# Tuning a Minibinder for a Ubiquitin-like Domain

Our target was the ubiquitin-like domain of Transmembrane and ubiquitin-like domain-containing protein 1, from Xenopus laevis.

Target sequence: IHLRLKFLNDTERLVTVRLSDTIMYIKRTYFPGQELRVRLIFQGQLLRDDSQTVSSLQLRDGSVLHCHISQHAS

Starting binder sequence: GFLLMEAVDEFKAAIRAIERKYRVTKKQRRQLANLLNGVVEELIEVIERLPRVKSLTRKERAREIEREMRAIAAKSKKKFAKLAGKIAAN

Computed backbone of the complex, before any changes:
Amino acid sequence: IHLRLKFLNDTERLVTVRLSDTIMYIKRTYFPGQELRVRLIFQGQLLRDDSQTVSSLQLRDGSVLHCHISQHAS
Amino acid sequence: GFLLMEAVDEFKAAIRAIERKYRVTKKQRRQLANLLNGVVEELIEVIERLPRVKSLTRKERAREIEREMRAIAAKSKKKFAKLAGKIAAN
């Protein structure tokens, strides 16, 4: 499925993920070197459990995932 | 409850309205972007910090998170209004 990674400046990046992919995997793959600083938000909620999968979060094709790079590591 | 992106979307809409109505310099556009990034950073910090307070119940944590997020939003609205006033006076 395709996810829309959307940033505060309204730029978007289209990425392809599998239903079995975890949030941790997404952070490592698309935010290398910033894995501990990136925060992902879905439907207004901060995704706090990096072990959750695409399927468990009910992400679907075309879902928007808001991205913020924090100044602080999580 | 209070949703993180609802607050962020309100500030983004306010920024777009300012940019549509007034001539905004590159410096002022950067100042607006910095305020927005700062709001997001403060809201995330509250969401991540308060669940770690073990002395609070689940209900108490949710209440404190919402209170602090609303306080951040109110403070940030004042900062945006102050900058908007300077932009309007250009």

Every structure and every effect on binding described here came from a prediction model, and none was measured in a laboratory.

## Step 1: P51A

The P51A variant's predicted binding outperformed that of the starting design. The binder's Pro51, in helix 2, had only grazed the target's Arg48. Alanine settled against that arginine, while the backbone of binder Ile47 lost its hydrogen bond to it. Proline tends to distort helices, so alanine perhaps let this stretch sit more comfortably. We carried P51A forward as the incumbent, the best design so far and the base for the next mutation.

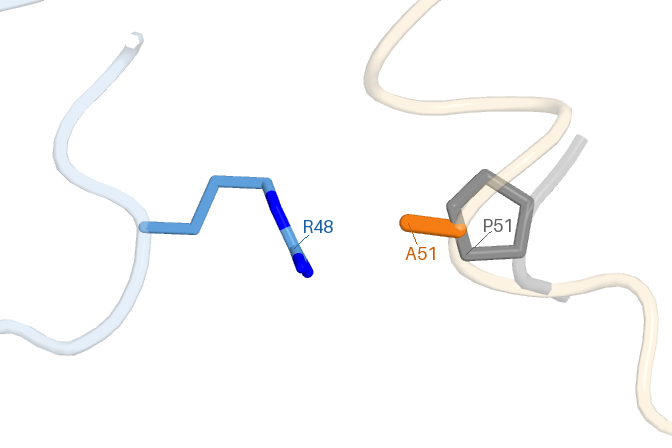
P51A beside target Arg48, with the old side chain in gray, the new one in orange and the target residue in blue. Only one of the repeated predictions is pictured each time, with dashes for its possible hydrogen bonds; only those that persist from model to model count as bonds in the text.

## Step 2: L4Y/M5H/L36Y

Following L4Y/M5H/L36Y, the binder was expected to bind far less tightly, so the incumbent stayed. In helix 1, Leu4 had rested on the target's Ile41, and Met5 on its Ile41, Gly44 and His66. In helix 2, Leu36 had covered target Leu8. The variant could not be placed reliably on the target at all. Rigid, more polar rings probably suited this largely hydrophobic surface poorly, although we could not blame any single mutation.

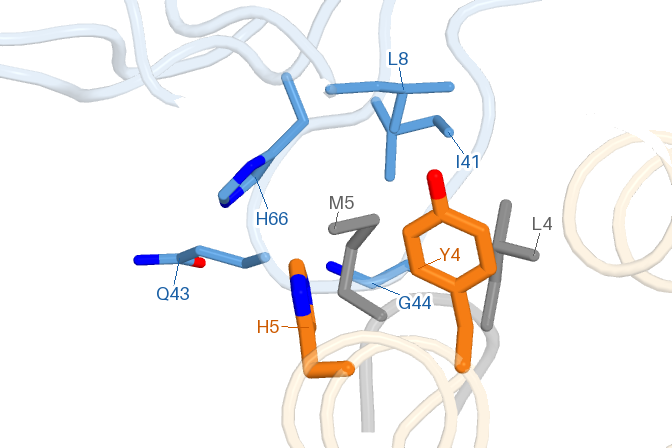
M5H and L4Y near target Leu8, Ile41, Gln43, Gly44 and His66.

## Step 3: M5Y/E41L

Adding M5Y/E41L was predicted to make binding much weaker, and the pair was dropped. Again, no trustworthy arrangement of the complex emerged. The binder's Glu41, in helix 2, had hydrogen bonded to the target's His68, Ser70 and Gln71 backbone, which a leucine side chain cannot do. Tyrosine, meanwhile, put a bulky ring where flexible Met5 had fitted. Either mutation, or both, could have been responsible.

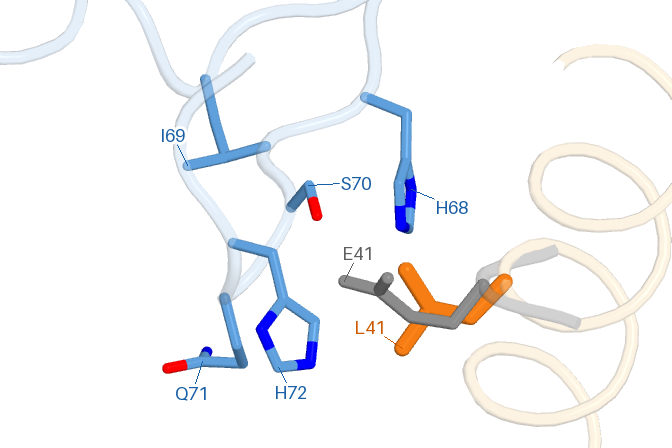
E41L alongside the target stretch from His68 to His72.

## Step 4: R16A/E48D

Modelling R16A/E48D suggested far poorer binding, and the incumbent stood. Alanine removed the salt bridge between Arg16, in binder helix 1, and target Asp10. In helix 2, Glu48 had paired with target Arg39 while leaning on target Leu46. The shorter aspartate formed salt bridges with the target's Arg39 and Arg48 but lost the Leu46 contact. With both sites changed together, the cause remained open.

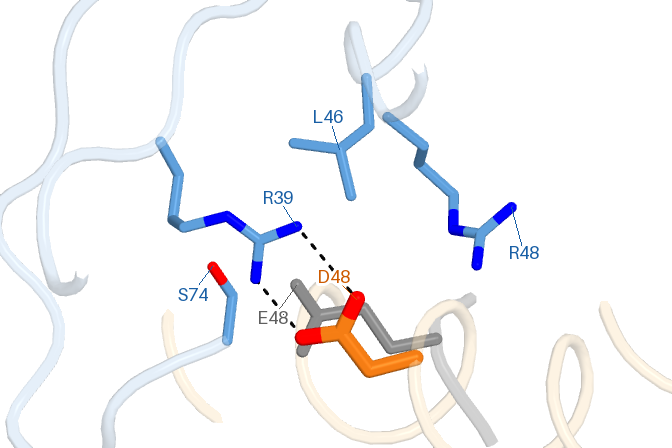
E48D among target Arg39, Leu46, Arg48 and Ser74.

## Step 5: R16I

The R16I variant's computed binding roughly paralleled the incumbent's, and it was not adopted. Isoleucine gave up the salt bridge to target Asp10 and made no lasting contact of its own, so that bridge looked dispensable. This shifted suspicion for step 4 toward E48D, although only indirectly, since alanine and isoleucine are different replacements.

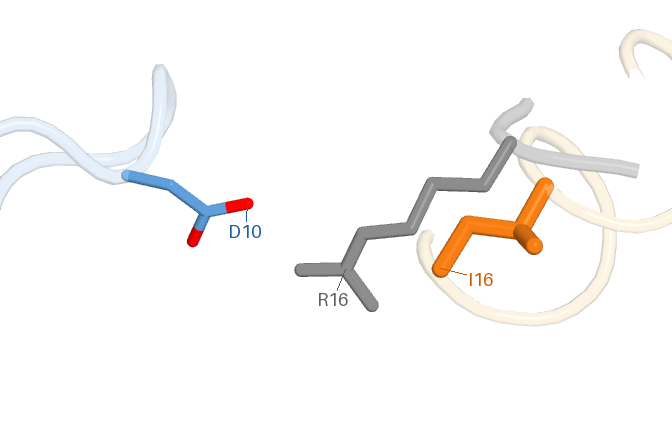
R16I and target Asp10.

## Step 6: L3S/K12V

Following L3S/K12V, the binder was predicted to hold the target far less tightly, and both mutations were discarded. Both sat in helix 1. Leu3 had brushed the target's loop at Gln43, Gly44 and Gln45, whereas serine brushed only Gly44. Binder Lys12 had formed a salt bridge with target Asp10, despite lying near the positive charge of target Lys6. Valine, short and uncharged, kept no stable contact, which made the lost bridge the more conspicuous change.

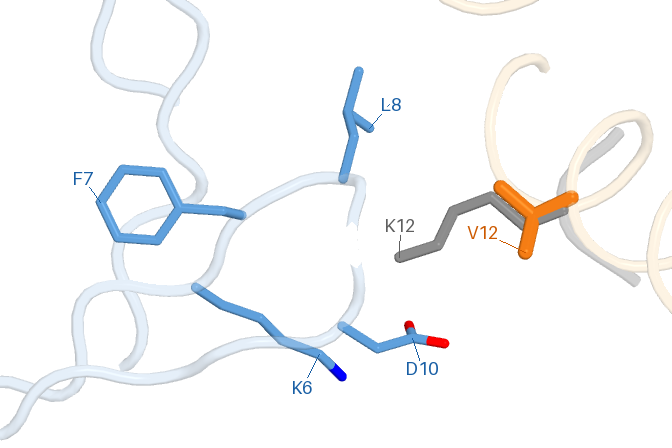
K12V facing target Lys6, Phe7, Leu8 and Asp10.

## Step 7: L3Q/K12Y

Adding L3Q/K12Y was expected to weaken binding greatly, so we kept the incumbent. Glutamine only skimmed the target's Gln43 and Gly44. Tyrosine traded the Lys12 salt bridge for faint contacts with target Leu8, Asn9 and Asp10. Elsewhere, binder Arg16 lost its own bridge to Asp10, and binder Leu36 came away from Leu8. The large ring may have disturbed this whole side of the interface.

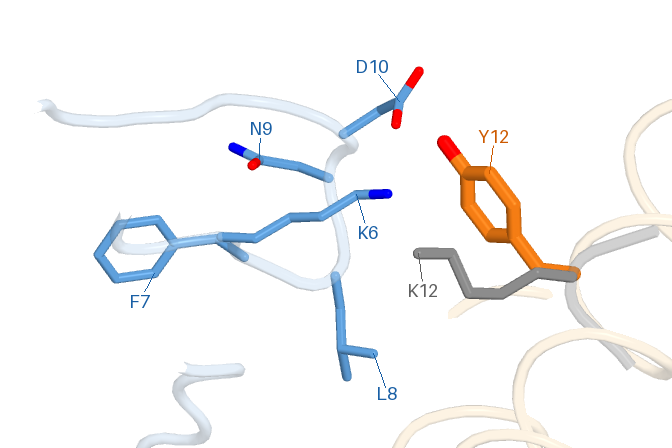
K12Y beside the target stretch from Lys6 to Asp10.

## Step 8: L3S

Evaluating L3S alone suggested essentially unchanged binding in the model, and the incumbent remained. As before, glancing contact with the target's loop shrank to Gly44 only. Now think back to step 6: since serine was tolerated by itself, that large loss pointed to K12V. Binder Lys12 and Arg16 both reached target Asp10, yet the lysine appeared to matter much more.

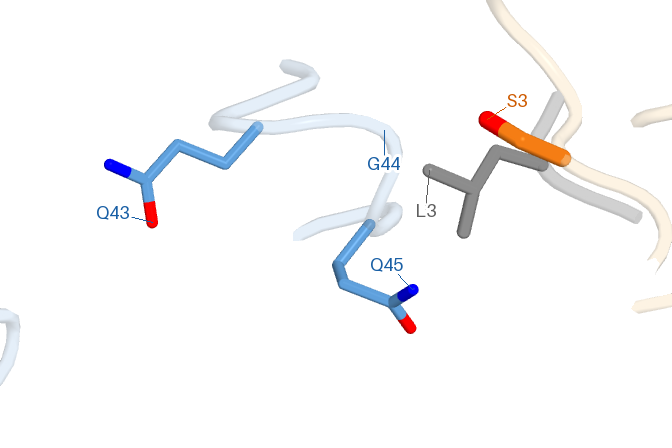
L3S next to target Gln43, Gly44 and Gln45.

## Step 9: R29L/E41D

The R29L/E41D variant's predicted binding was about level with the incumbent's, so it was not taken up. Position 29, in binder helix 2, made no persistent target contact with either side chain. Asp41 preserved the hydrogen bonds to target His68, Ser70 and the Gln71 backbone, though it no longer lay snugly against Ser70. Binder Asn37 gained contact with His68, and binder Lys12 was no longer close to target Lys6. The shorter acid seemed an adequate substitute.

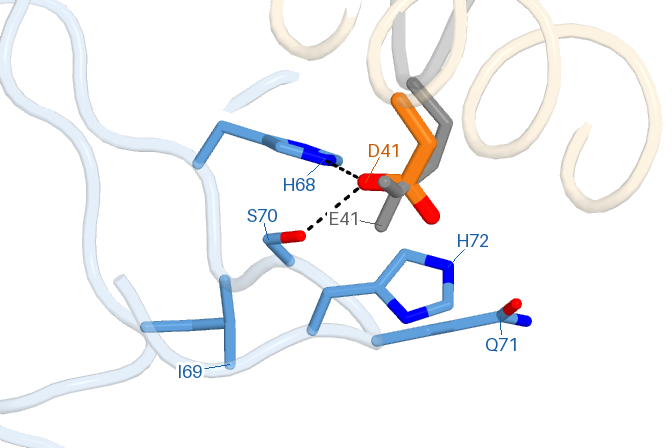
E41D with target His68, Ile69, Ser70, Gln71 and His72.

## Step 10: A51W

Following A51W, the binder was expected to bind about as tightly as the incumbent, and alanine stayed. Tryptophan lay against target Arg48, as alanine had, and binder Lys12 again moved clear of target Lys6. An aromatic ring can pair well with arginine, but here it brought no evident gain. That fitted the idea that step 1 had mainly been about removing proline.

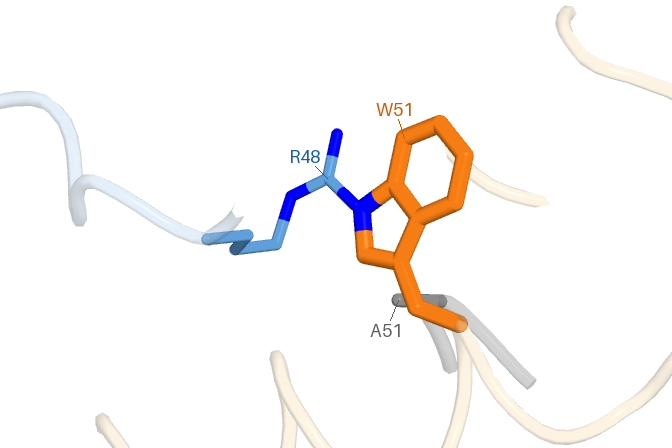
A51W beside target Arg48.

## Step 11: A7L/E41D

Adding A7L/E41D was predicted to make binding tighter, and this variant became the incumbent. Asp41 kept the glutamate's hydrogen bonds and, this time, its close fit against target Ser70. Position 7, in helix 1, had no consistent target contact before or after. Binder Asn37 gained contact with target His68, while binder Met5 left target Gly44 and binder Lys12 drew away from target Lys6.

Why the difference from step 9? Leucine may have supported the binder's own fold, but neither mutation was tested alone, and the contacts did not settle it.

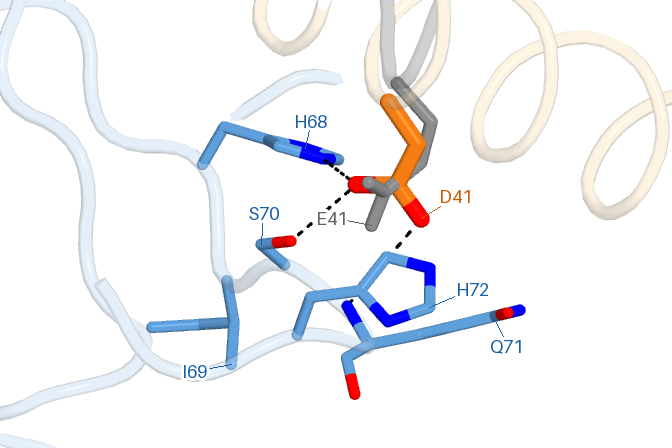
E41D against the target segment from His68 to His72.

## Step 12: V8I/I15V/N37S

Modelling V8I/I15V/N37S suggested better binding, and all three mutations entered the incumbent. In binder helix 1, Ile8 kept valine's light touch on target Leu8 and added another on target Ile41, while position 15 remained without a stable contact. In helix 2, Ser37 exchanged asparagine's firm contact with target His68 for slight ones with target Leu8, His68 and Ile69. Binder Met5 regained target Gly44, and binder Lys12 was again near target Lys6. A subtle improvement in fit was plausible, but no contact clearly explained the gain.

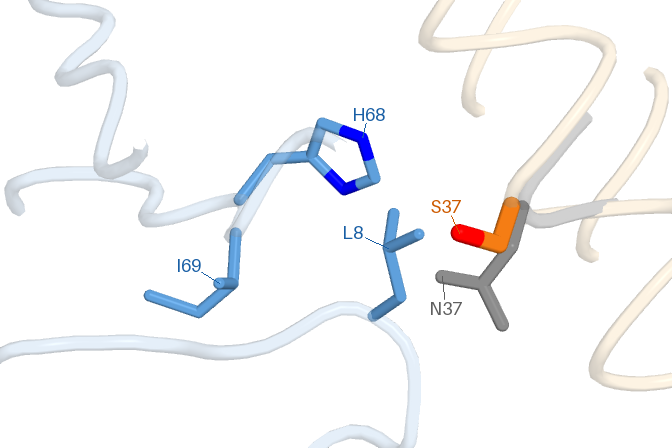
N37S near target Leu8, His68 and Ile69.

## Step 13: G1T/M5Y

The G1T/M5Y variant's computed binding fell far short of the incumbent's, and it was set aside. At the binder's N-terminus, threonine kept glycine's backbone hydrogen bond to target Gln45. Tyr5 retained methionine's partners, also reached target Gln43, and hydrogen bonded to target His66 and the Gln43 and Gly44 backbone.

Those richer contacts did not explain the loss. Perhaps fitting the ring and burying its hydroxyl cost more than they returned. Every variant with a ring at position 5 had fared badly, although each carried other mutations too.

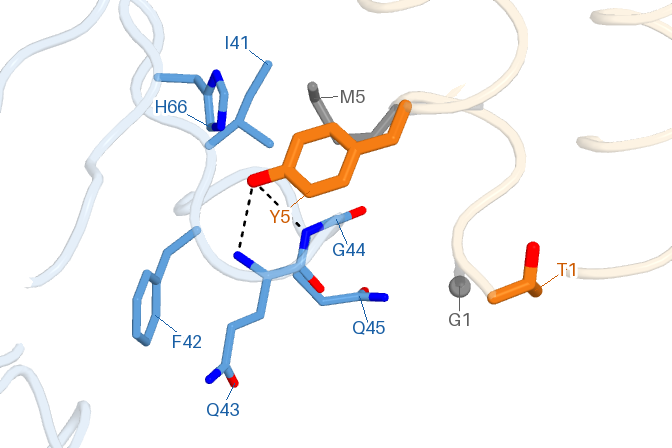
M5Y and G1T with target Ile41, Phe42, Gln43, Gly44, Gln45 and His66.

## Step 14: E60Q

Following E60Q, the binder was predicted to bind about as tightly as before, so the incumbent was unchanged. Position 60 lay in helix 3, where neither glutamate nor glutamine steadily engaged the target. Removing a charge away from the interface apparently mattered little.

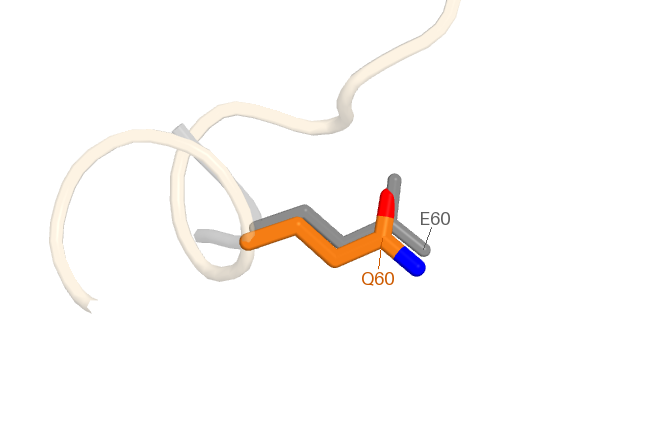
E60Q, with no target residue near enough to be drawn.

## Step 15: G1L/E48Y/A51V

Adding G1L/E48Y/A51V was expected to make binding far weaker, and none of these mutations was kept. Leu1 rested on target Gln45 without glycine's backbone hydrogen bond, and Val51 still met target Arg48. Tyr48 lay across target Arg39, Leu46 and Ser74 but lost the salt bridge to Arg39, which paired with binder Glu45 instead. Together with step 4, this hinted that both the charge and the reach of Glu48 mattered, though neither step isolated it.

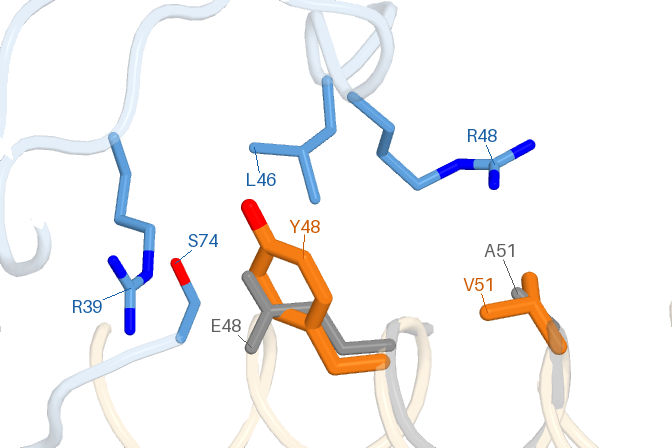
E48Y and A51V among target Arg39, Leu46, Arg48 and Ser74.

## Step 16: G1N/D41S/I47V

Modelling G1N/D41S/I47V suggested poorer binding, and the incumbent held. Asn1 kept the backbone hydrogen bond to target Gln45, and Val47, in helix 2, touched target Leu46 as isoleucine had. Ser41 still bonded to target His68 and the Gln71 backbone but lost Ser70. Binder Phe2 also slipped off target Gln43. New contacts, from the binder's Ser37 backbone to target His68 and from its Glu48 to target Arg39, apparently did not compensate.

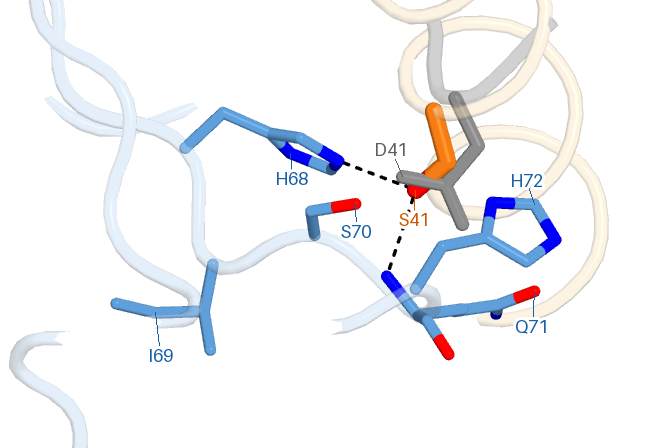
D41S beside target His68, Ile69, Ser70, Gln71 and His72.

## Step 17: G1N/D41S

The G1N/D41S variant's predicted binding underperformed the incumbent's, and it too was dropped. So the previous loss had not required I47V. Asn1 again preserved the backbone bond to target Gln45. Ser41 kept its bonds to target His68 and Gln71 and nestled against the latter, but again let go of Ser70. Losing the carboxylate seemed the likelier cause, although G1N could not be excluded.

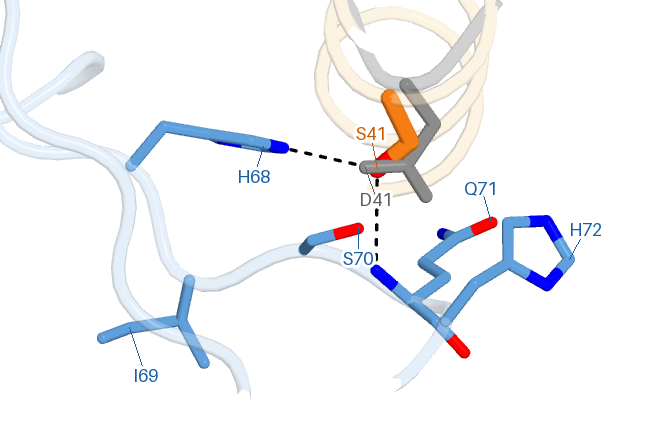
D41S along the target stretch from His68 to His72.

## The resulting design and the target's preferences

The best design overall came from step 12. It carried A7L/V8I/I15V/N37S/E41D/P51A and was predicted, with a confident interface, to bind far better than the start.

Final binder sequence: GFLLMELIDEFKAAVRAIERKYRVTKKQRRQLANLLSGVVDELIEVIERLARVKSLTRKERAREIEREMRAIAAKSKKKFAKLAGKIAAN

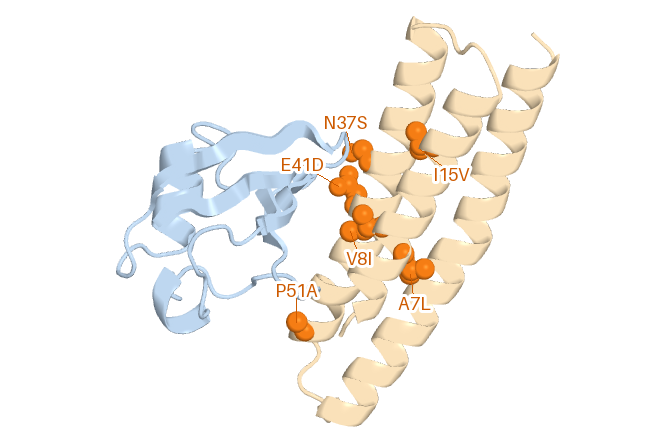
The whole final complex, with the target in pale blue, the binder in pale orange and the side chains that differ from the start as orange spheres.

So what did this target want? The predictions favored aliphatic side chains over its Leu8, Ile41 and Leu46, supplied by binder Leu4, Met5, Leu36, Val40, Ile44 and Ile47, although Val40 and Ile44 were never varied. Around that core, they favored binder Lys12 facing target Asp10, an acid at binder position 41 for target His68, Ser70 and Gln71, and probably glutamate at binder position 48 for target Arg39. Binder position 51 accepted alanine or tryptophan, and positions 3, 16 and 60 tolerated the single mutations tried.

As for what to avoid in the binder, the predictions argued against proline at position 51 and against giving up Lys12. More tentatively, because those mutations came in groups, they disfavored rings at positions 4, 5 and 36, a neutral side chain at 41, and any shortening or neutralizing of Glu48.